# Substitutions in a minibinder against 4-hydroxybenzoyl-CoA thioesterase

The target was a 4-hydroxybenzoyl-CoA thioesterase from Alphaproteobacteria, and the binder was a 75-residue miniprotein.

Target sequence: MSQAPLFHIDVQISFGHCDAAGIVFYPNYFRWFDRCFHTFLLHRHGGHAAVCKQTGSRGIGLMSADAKFRSPGLDGDLLTVEMGQPVWGKRSLTLPYRGLVGERILIEGEETRGIFAEVDGRLTAAPTDTLRQIIEG

Starting binder sequence: SDPDRFEAIVELASGRRIEVSLPKQEVREAIAELEQTLAGGSPNADVMLGDREVELSRETRERVLAALRRWLAAR

A model of the two together, with the target as the first chain:
């Protein structure tokens, strides 16, 4: 992402986040992507539950997540997790992320999420139009 | 100090100390997060303090929660 992010959080990396090799245990990065998304909703849009009520959904859930690991995170690092502008599909959105310590890029990744509503006992991805209006105004 | 912000030095589970400065809305958010993490039994837990996630011991979470509640009640 060469542009300013839509949102970011910081993470104070601690020993408990690291594996036996002394680097951040990789699933923590996906937990931090999820944290960044939910903190964005909380600070800007009233939180996940409020957005679900507004969109008539049971959840803004994950369809896929992936990442490329560029350099290790270490105990004591101050990580910045940036979320970029969503890429909107009809029934999904893709959220780009990167994690940085200073200028060093540790990870680049993305999540694809849907707005899941119950139809005939099954969770089905709904159109994203209402969510897009909430986020983009 | 700023009367519209909660300000404190918080000791992380690592022993590292950080300065925290939170406006009223972020104080409410931190209270909710701390309450949720204290419902479990974990000795350490990750907590958002504003836009920064930190790992706090149970003792520190209890102490910070009490301080936040006192600060908010005075508003």
């Amino acid at each position: 992402m060469s542009q300013a992010p839509l949102f970011h959080i910081d993470v104070q990396i601690s020993f408990g986040h690291c594996d036996a090799a002394g680097i951040v245990f990789y699933p923590n990065y996906f937990r931090w992507f999820d944290r960044c998304f939910h903190t964005f909703l909380l600070h800007r849009h009233g939180g996940h539950a409020a957005v679900c009520k507004q969109t008539g959904s049971r959840g803004i859930g994950l369809m896929s997540a992936d990442a490329k690991f560029r350099s290790p995170g270490l105990d004591g690092d101050l990580l910045t997790v940036e979320m970029g502008q969503p890429v909107w599909g009809k029934r999904s959105l893709t959220l780009p992320y990167r994690g940085l310590v200073g200028e060093r890029i540790l990870i680049e990744g993305e999540e694809t999420r849907g707005i899941f509503a119950e139809v005939d006992g099954r969770l089905t991805a709904a159109p994203t139009d209402t969510l897009r209006q909430i986020i983009e105004g | 100090s700023d009367p519209d912000r909660f300000e404190a030095i918080v000791e992380l589970a690592s022993g590292r100390r950080i300065e925290v400065s939170l406006p009223k809305q972020e104080v409410r958010e931190a209270i909710a997060e701390l309450e949720q993490t204290l419902a479990g039994g974990s000795p350490n837990a990750d907590v958002m303090l504003g836009d920064r996630e930190v790992e706090l011991s149970r003792e520190t979470r209890e102490r910070v929660l009490a301080a936040l509640r006192r600060w908010l009640a005075a508003r």

The site on the target comprised a strand running from F7 to Q12, the nearby S14 and H17, and a helical surface bearing R31, W32, R35, L42 and H43. The binder began with its fourth strand paired against the target's strand and its first helix facing the target's helical surface. All structures and binding effects described here were computed rather than measured. Each round was compared with the reference, meaning the best design up to that point.

Round 1. Checked in silico, R52W looked like a large downgrade. On the binder's fourth strand, R52 had lain against target D10 and hydrogen-bonded to target Q12. Tryptophan kept the D10 contact and reached target L78, but gave up the hydrogen bond. Other contacts shifted too, including loss of the bond from binder E53 to target W32, suggesting that the bulky ring disturbed the fit.

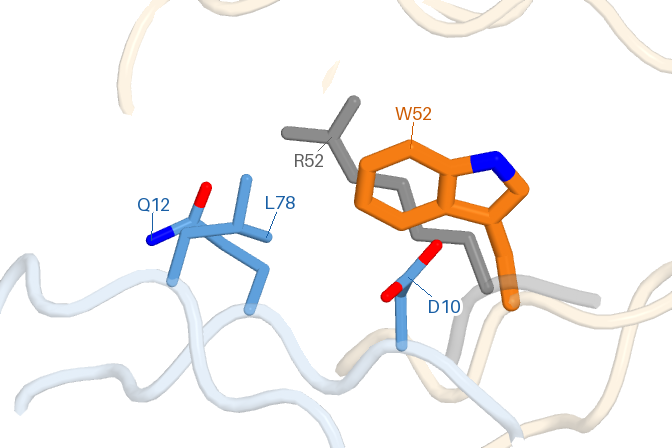
R52W beside target D10, Q12 and L78, with the old side chain gray, the new one orange and target residues blue. Dashes in these pictures mark polar contacts in a single prediction; a bond that most other predictions lack is treated as absent in the text.

Round 2. Taken on its own, D51Q appeared binding-neutral in the model. D51, in the binder loop leading into the fourth strand, had made a backbone-to-backbone hydrogen bond with target D10. Glutamine kept it, touched target F7 and H43, and bonded to the backbone of target H8. Neither these additions nor removal of the charge brought a net gain, and the starting design remained the reference.

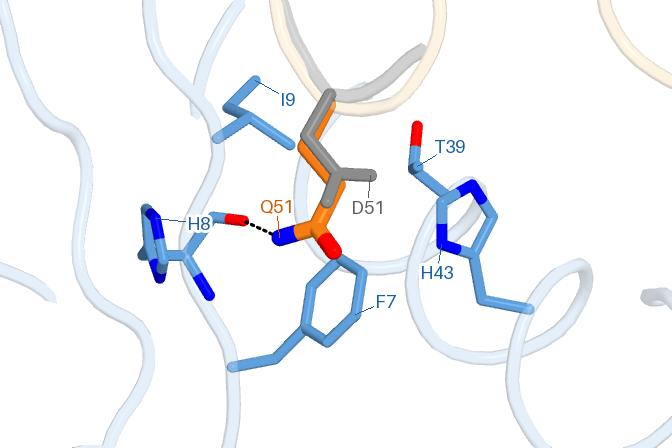
D51Q with target F7, H8, I9, T39 and H43.

Round 3. With E53P, predicted affinity fell sharply, and the binder could no longer be placed reliably. E53 had paired its backbone with target D10 and Q12, rested on V11, formed salt bridges with R31 and R35, and hydrogen-bonded to W32. Proline has neither a carboxylate nor a backbone NH, so it probably undid the charge pairing and the strand pairing together.

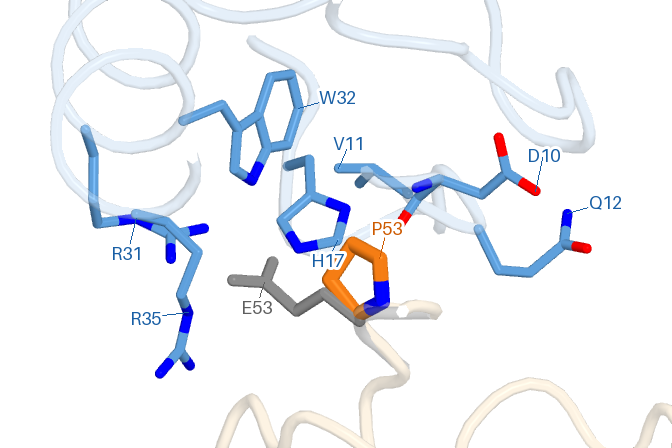
E53P, laid onto the earlier design's pose, with target D10, V11, Q12, H17, R31, W32 and R35.

Round 4. G50L greatly diminished modelled binding. This binder loop glycine had only grazed target H43, and leucine made little more than glancing contact with target T39 and H43. The contacts did not explain the loss. Glycine can adopt backbone angles that strain other residues, and the loop may have depended on that freedom.

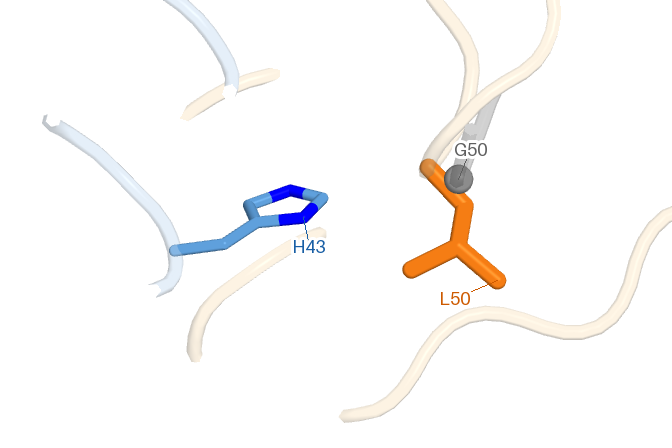
G50L near target H43.

Round 5. According to the model, D51F likely enhanced binding. The backbone bond to target D10 survived, and the ring settled against target F7, I9, T39 and H43, a partly hydrophobic patch that plausibly suited it better than aspartate. Binder Q25 also picked up contacts with target H43, and binder D46 a backbone-mediated bond with target R35. This design became the reference.

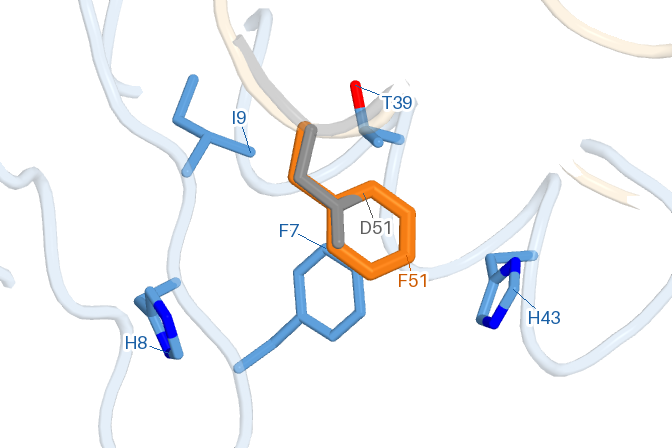
D51F with target F7, H8, I9, T39 and H43.

Round 6. In silico, Q25P came out as a major step down. From the binder's first helix, Q25 had leaned on target H43 and bonded to its backbone, whereas proline made no lasting contact. Binder F51 also slipped away from target I9 and T39. Since proline interrupts helical hydrogen bonding, the damage may have come from distorting the helix.

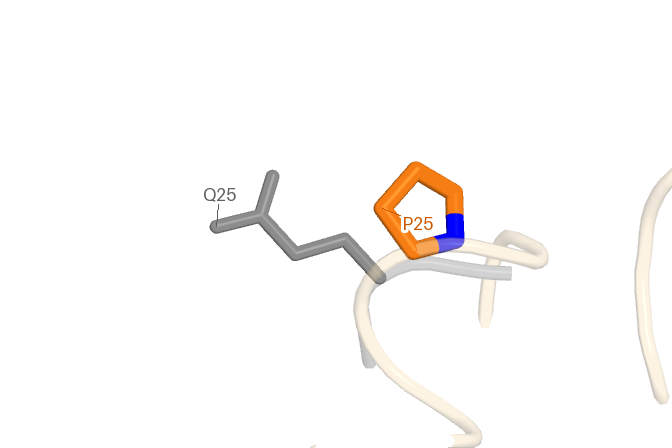
Q25P, with the old binder laid onto the new pose and no target residue close enough to draw.

Round 7. Taken together, K24E+E29F appeared to favor binding in the model. Both lay in the binder's first helix, where position 24 had no stable target contact before or after. E29 had touched target L42 and hydrogen-bonded to H43, while phenylalanine lay against both. Nonpolar packing was a plausible source of the gain, but the two substitutions were never separated. Binder Q25 lost its H43 contacts, suggesting that their loss alone had not explained round 6. Both substitutions joined F51 in the reference.

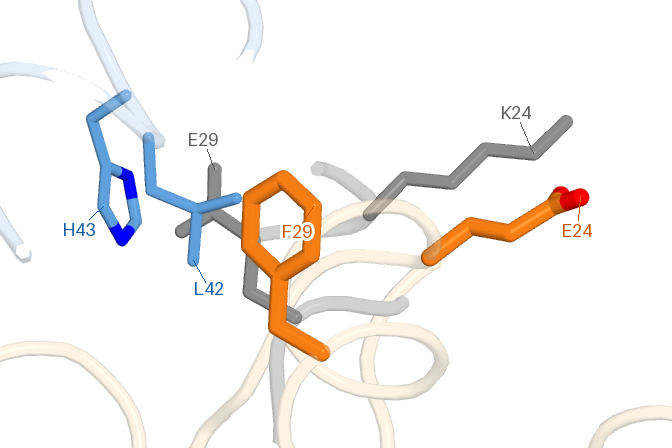
K24E+E29F with target L42 and H43.

Round 8. Relative to the reference, E33L lowered predicted affinity substantially. E33, further along the binder's first helix, had formed a salt bridge with target R35, and leucine found no steady partner. No other contact changed, which pointed to the lost charge pair as the cause.

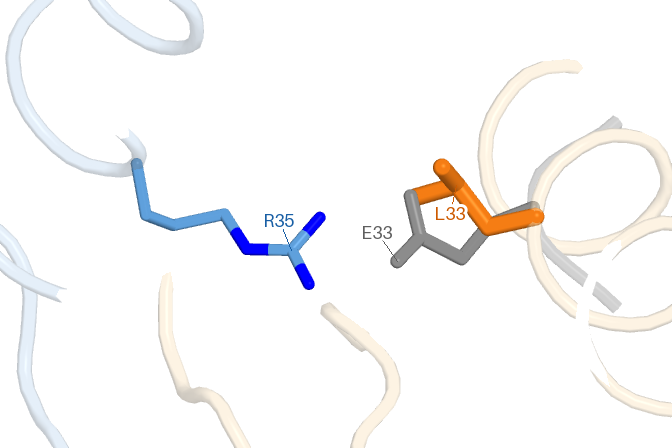
E33L with target R35.

Round 9. Modelled binding was severely weakened by V54N, leaving no dependable docking arrangement. V54 had scarcely brushed target Q12, so direct contact could hardly account for this. Valine favors strands far more than asparagine does, and it probably helped hold the binder's fourth strand in shape for pairing.

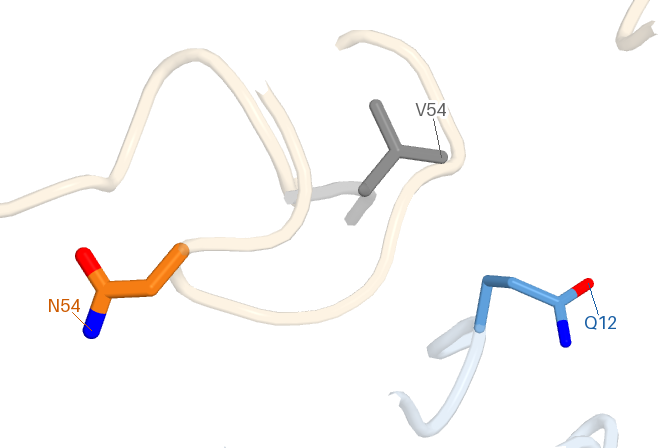
V54N, laid onto the earlier design's pose, with target Q12.

Round 10. The model indicated that R52Y likely diminished binding. Like arginine, tyrosine lay against target D10 and hydrogen-bonded to Q12, and it added packing against Q12 and L78. The contacts therefore offered no obvious reason for the decline. Together with the tryptophan result, it suggested that a rigid aromatic ring fitted this position poorly.

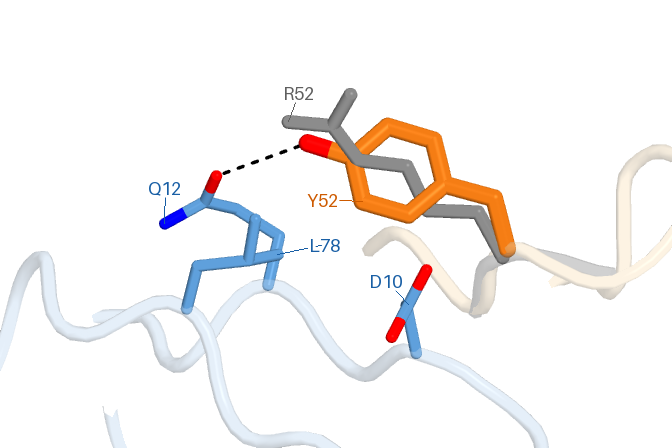
R52Y with target D10, Q12 and L78.

Round 11. Checked computationally, D46F looked like a wash. On the binder's third strand, D46 had made a hydrogen bond to target H17 and a salt bridge with R31. Phenylalanine replaced these with packing against target G16, H17 and R31, while binder E53 and E55 gained bonds to target H17 and the G16 backbone, respectively. The gains apparently offset the losses, and the reference kept its aspartate.

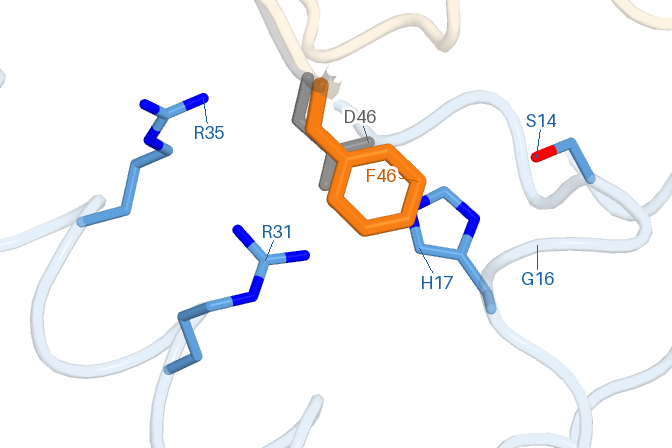
D46F with target S14, G16, H17, R31 and R35.

Round 12. As a pair, G50K+R52W appeared to disfavor binding strongly, and the model found no convincing placement. The binder lost both the loop glycine near target H43 and the arginine that met target D10 and Q12. Tryptophan at 52 and another replacement at 50 had each fared badly before, so either substitution might have sufficed.

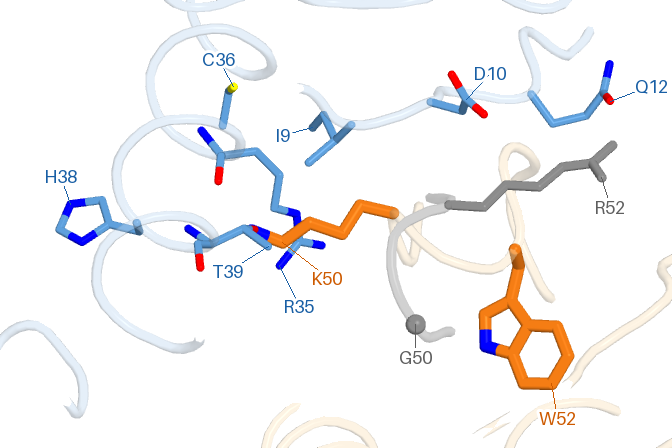
G50K+R52W, laid onto the earlier design's pose, with target I9, D10, Q12, R35, C36, H38 and T39.

Round 13. M48H brought a steep drop in predicted affinity, again without a trustworthy pose. M48 had reached from the binder's third strand to target I9 and R35, bridging the target's strand and helix. A flexible, nonpolar side chain could plausibly mould itself to that space in a way that a rigid, polar imidazole could not.

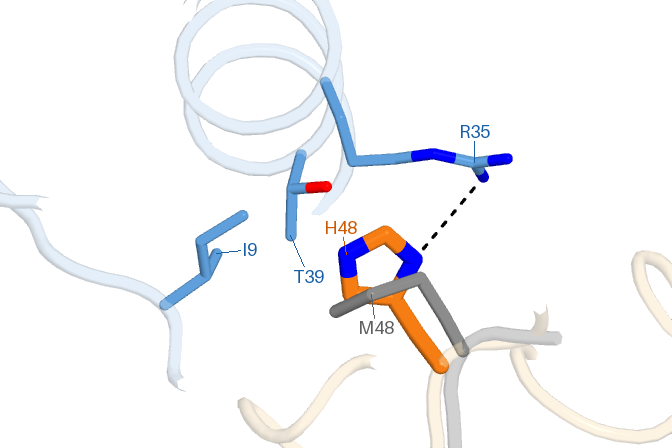
M48H with target I9, R35 and T39.

Round 14. Computed binding was essentially unaffected by F29M+R52M. Methionine at binder position 29 covered target L42 and H43 as phenylalanine had, while methionine at 52 stayed on target D10 but lost the bond to Q12. Unless the two effects cancelled, that bond was dispensable, and shape mattered more than charge at 52. Neither substitution was kept.

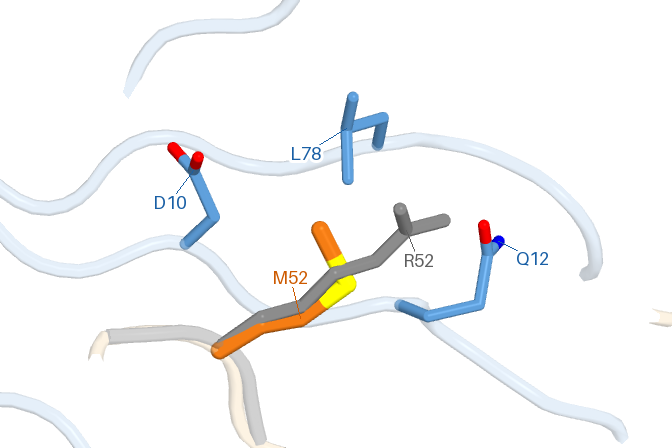
R52M with target D10, Q12 and L78.

Round 15. By the model's account, F29Y likely had no real effect on binding. Tyrosine lay against target L42 and H43 just as phenylalanine had, and binder F51 regained contact with target T39. The hydroxyl found no hydrogen-bond partner on the target, consistent with a position that mainly supplied packing. F29 stayed in the reference.

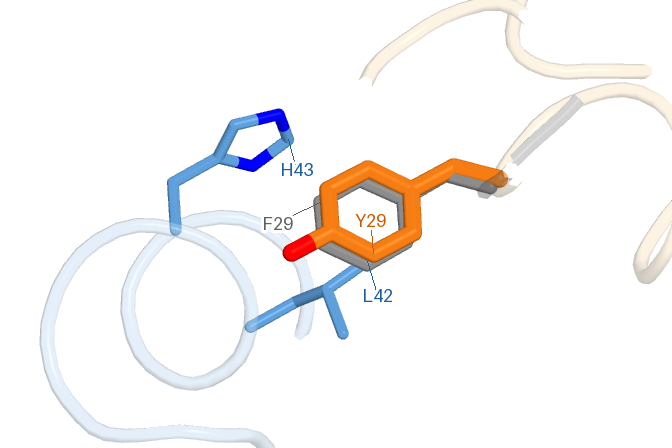
F29Y with target L42 and H43.

Round 16. F51T looked like an upgrade in silico. In the reference, the ring had been touching target F7 and H43. Threonine gave up H43, kept F7 and recovered I9, with the backbone bond to target D10 intact. A compact, branched side chain may have sat more comfortably against the target's strand. This design became the reference.

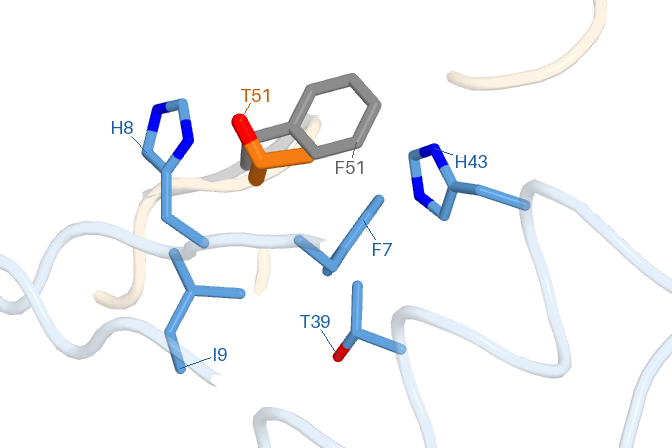
F51T with target F7, H8, I9, T39 and H43.

Round 17. On its own, T51R appeared neutral for predicted binding. Arginine kept the F7 contact and the D10 backbone bond on the target, lost I9 and bonded to the H8 backbone, but it also came close to the like charge of target R44. These effects may have balanced out, and the result showed that a small residue was not required here. Threonine was retained.

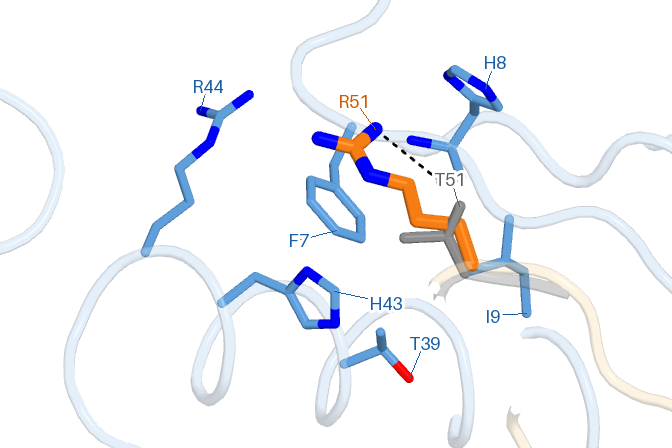
T51R with target F7, H8, I9, T39, H43 and R44.

The best design overall came from round 16 and differed from the start by K24E+E29F+D51T. It was predicted to bind far better than the starting design, and its interface was modelled with confidence.

Final binder sequence: SDPDRFEAIVELASGRRIEVSLPEQEVRFAIAELEQTLAGGSPNADVMLGTREVELSRETRERVLAALRRWLAAR

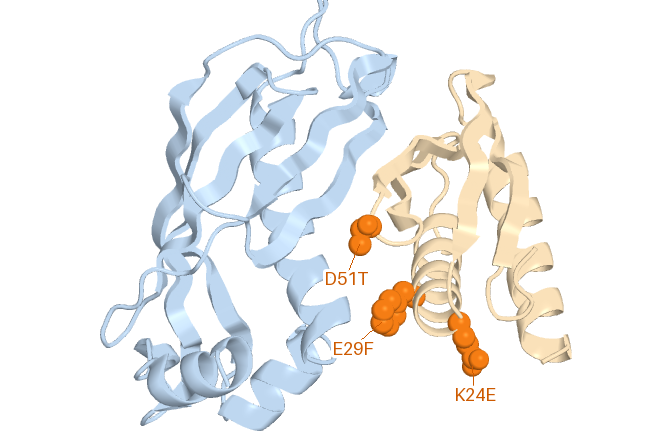
The final complex, with the target pale blue, the binder pale orange and the side chains that differ from the start as orange spheres.

For this target, the predictions favored a binder strand paired with the backbone of target D10 and Q12, and acidic side chains facing its arginines: binder E53 toward target R31 and R35, and binder E33 toward R35. Around that core they favored methionine at binder position 48 against target I9 and R35, and a sizeable, largely nonpolar residue at 29 over target L42 and H43. At binder position 51, beside target F7 and I9, threonine and arginine did best, with phenylalanine also ahead of aspartate. Position 46 accepted either aspartate or phenylalanine, and 52 suited a long, flexible side chain.

The predictions argued against aromatic rings at binder position 52, histidine at 48, loss of the acid at 33, and proline at 25 or 53. They also favored keeping binder G50 and V54, which made almost no contact with the target but probably shaped the loop and strand that did.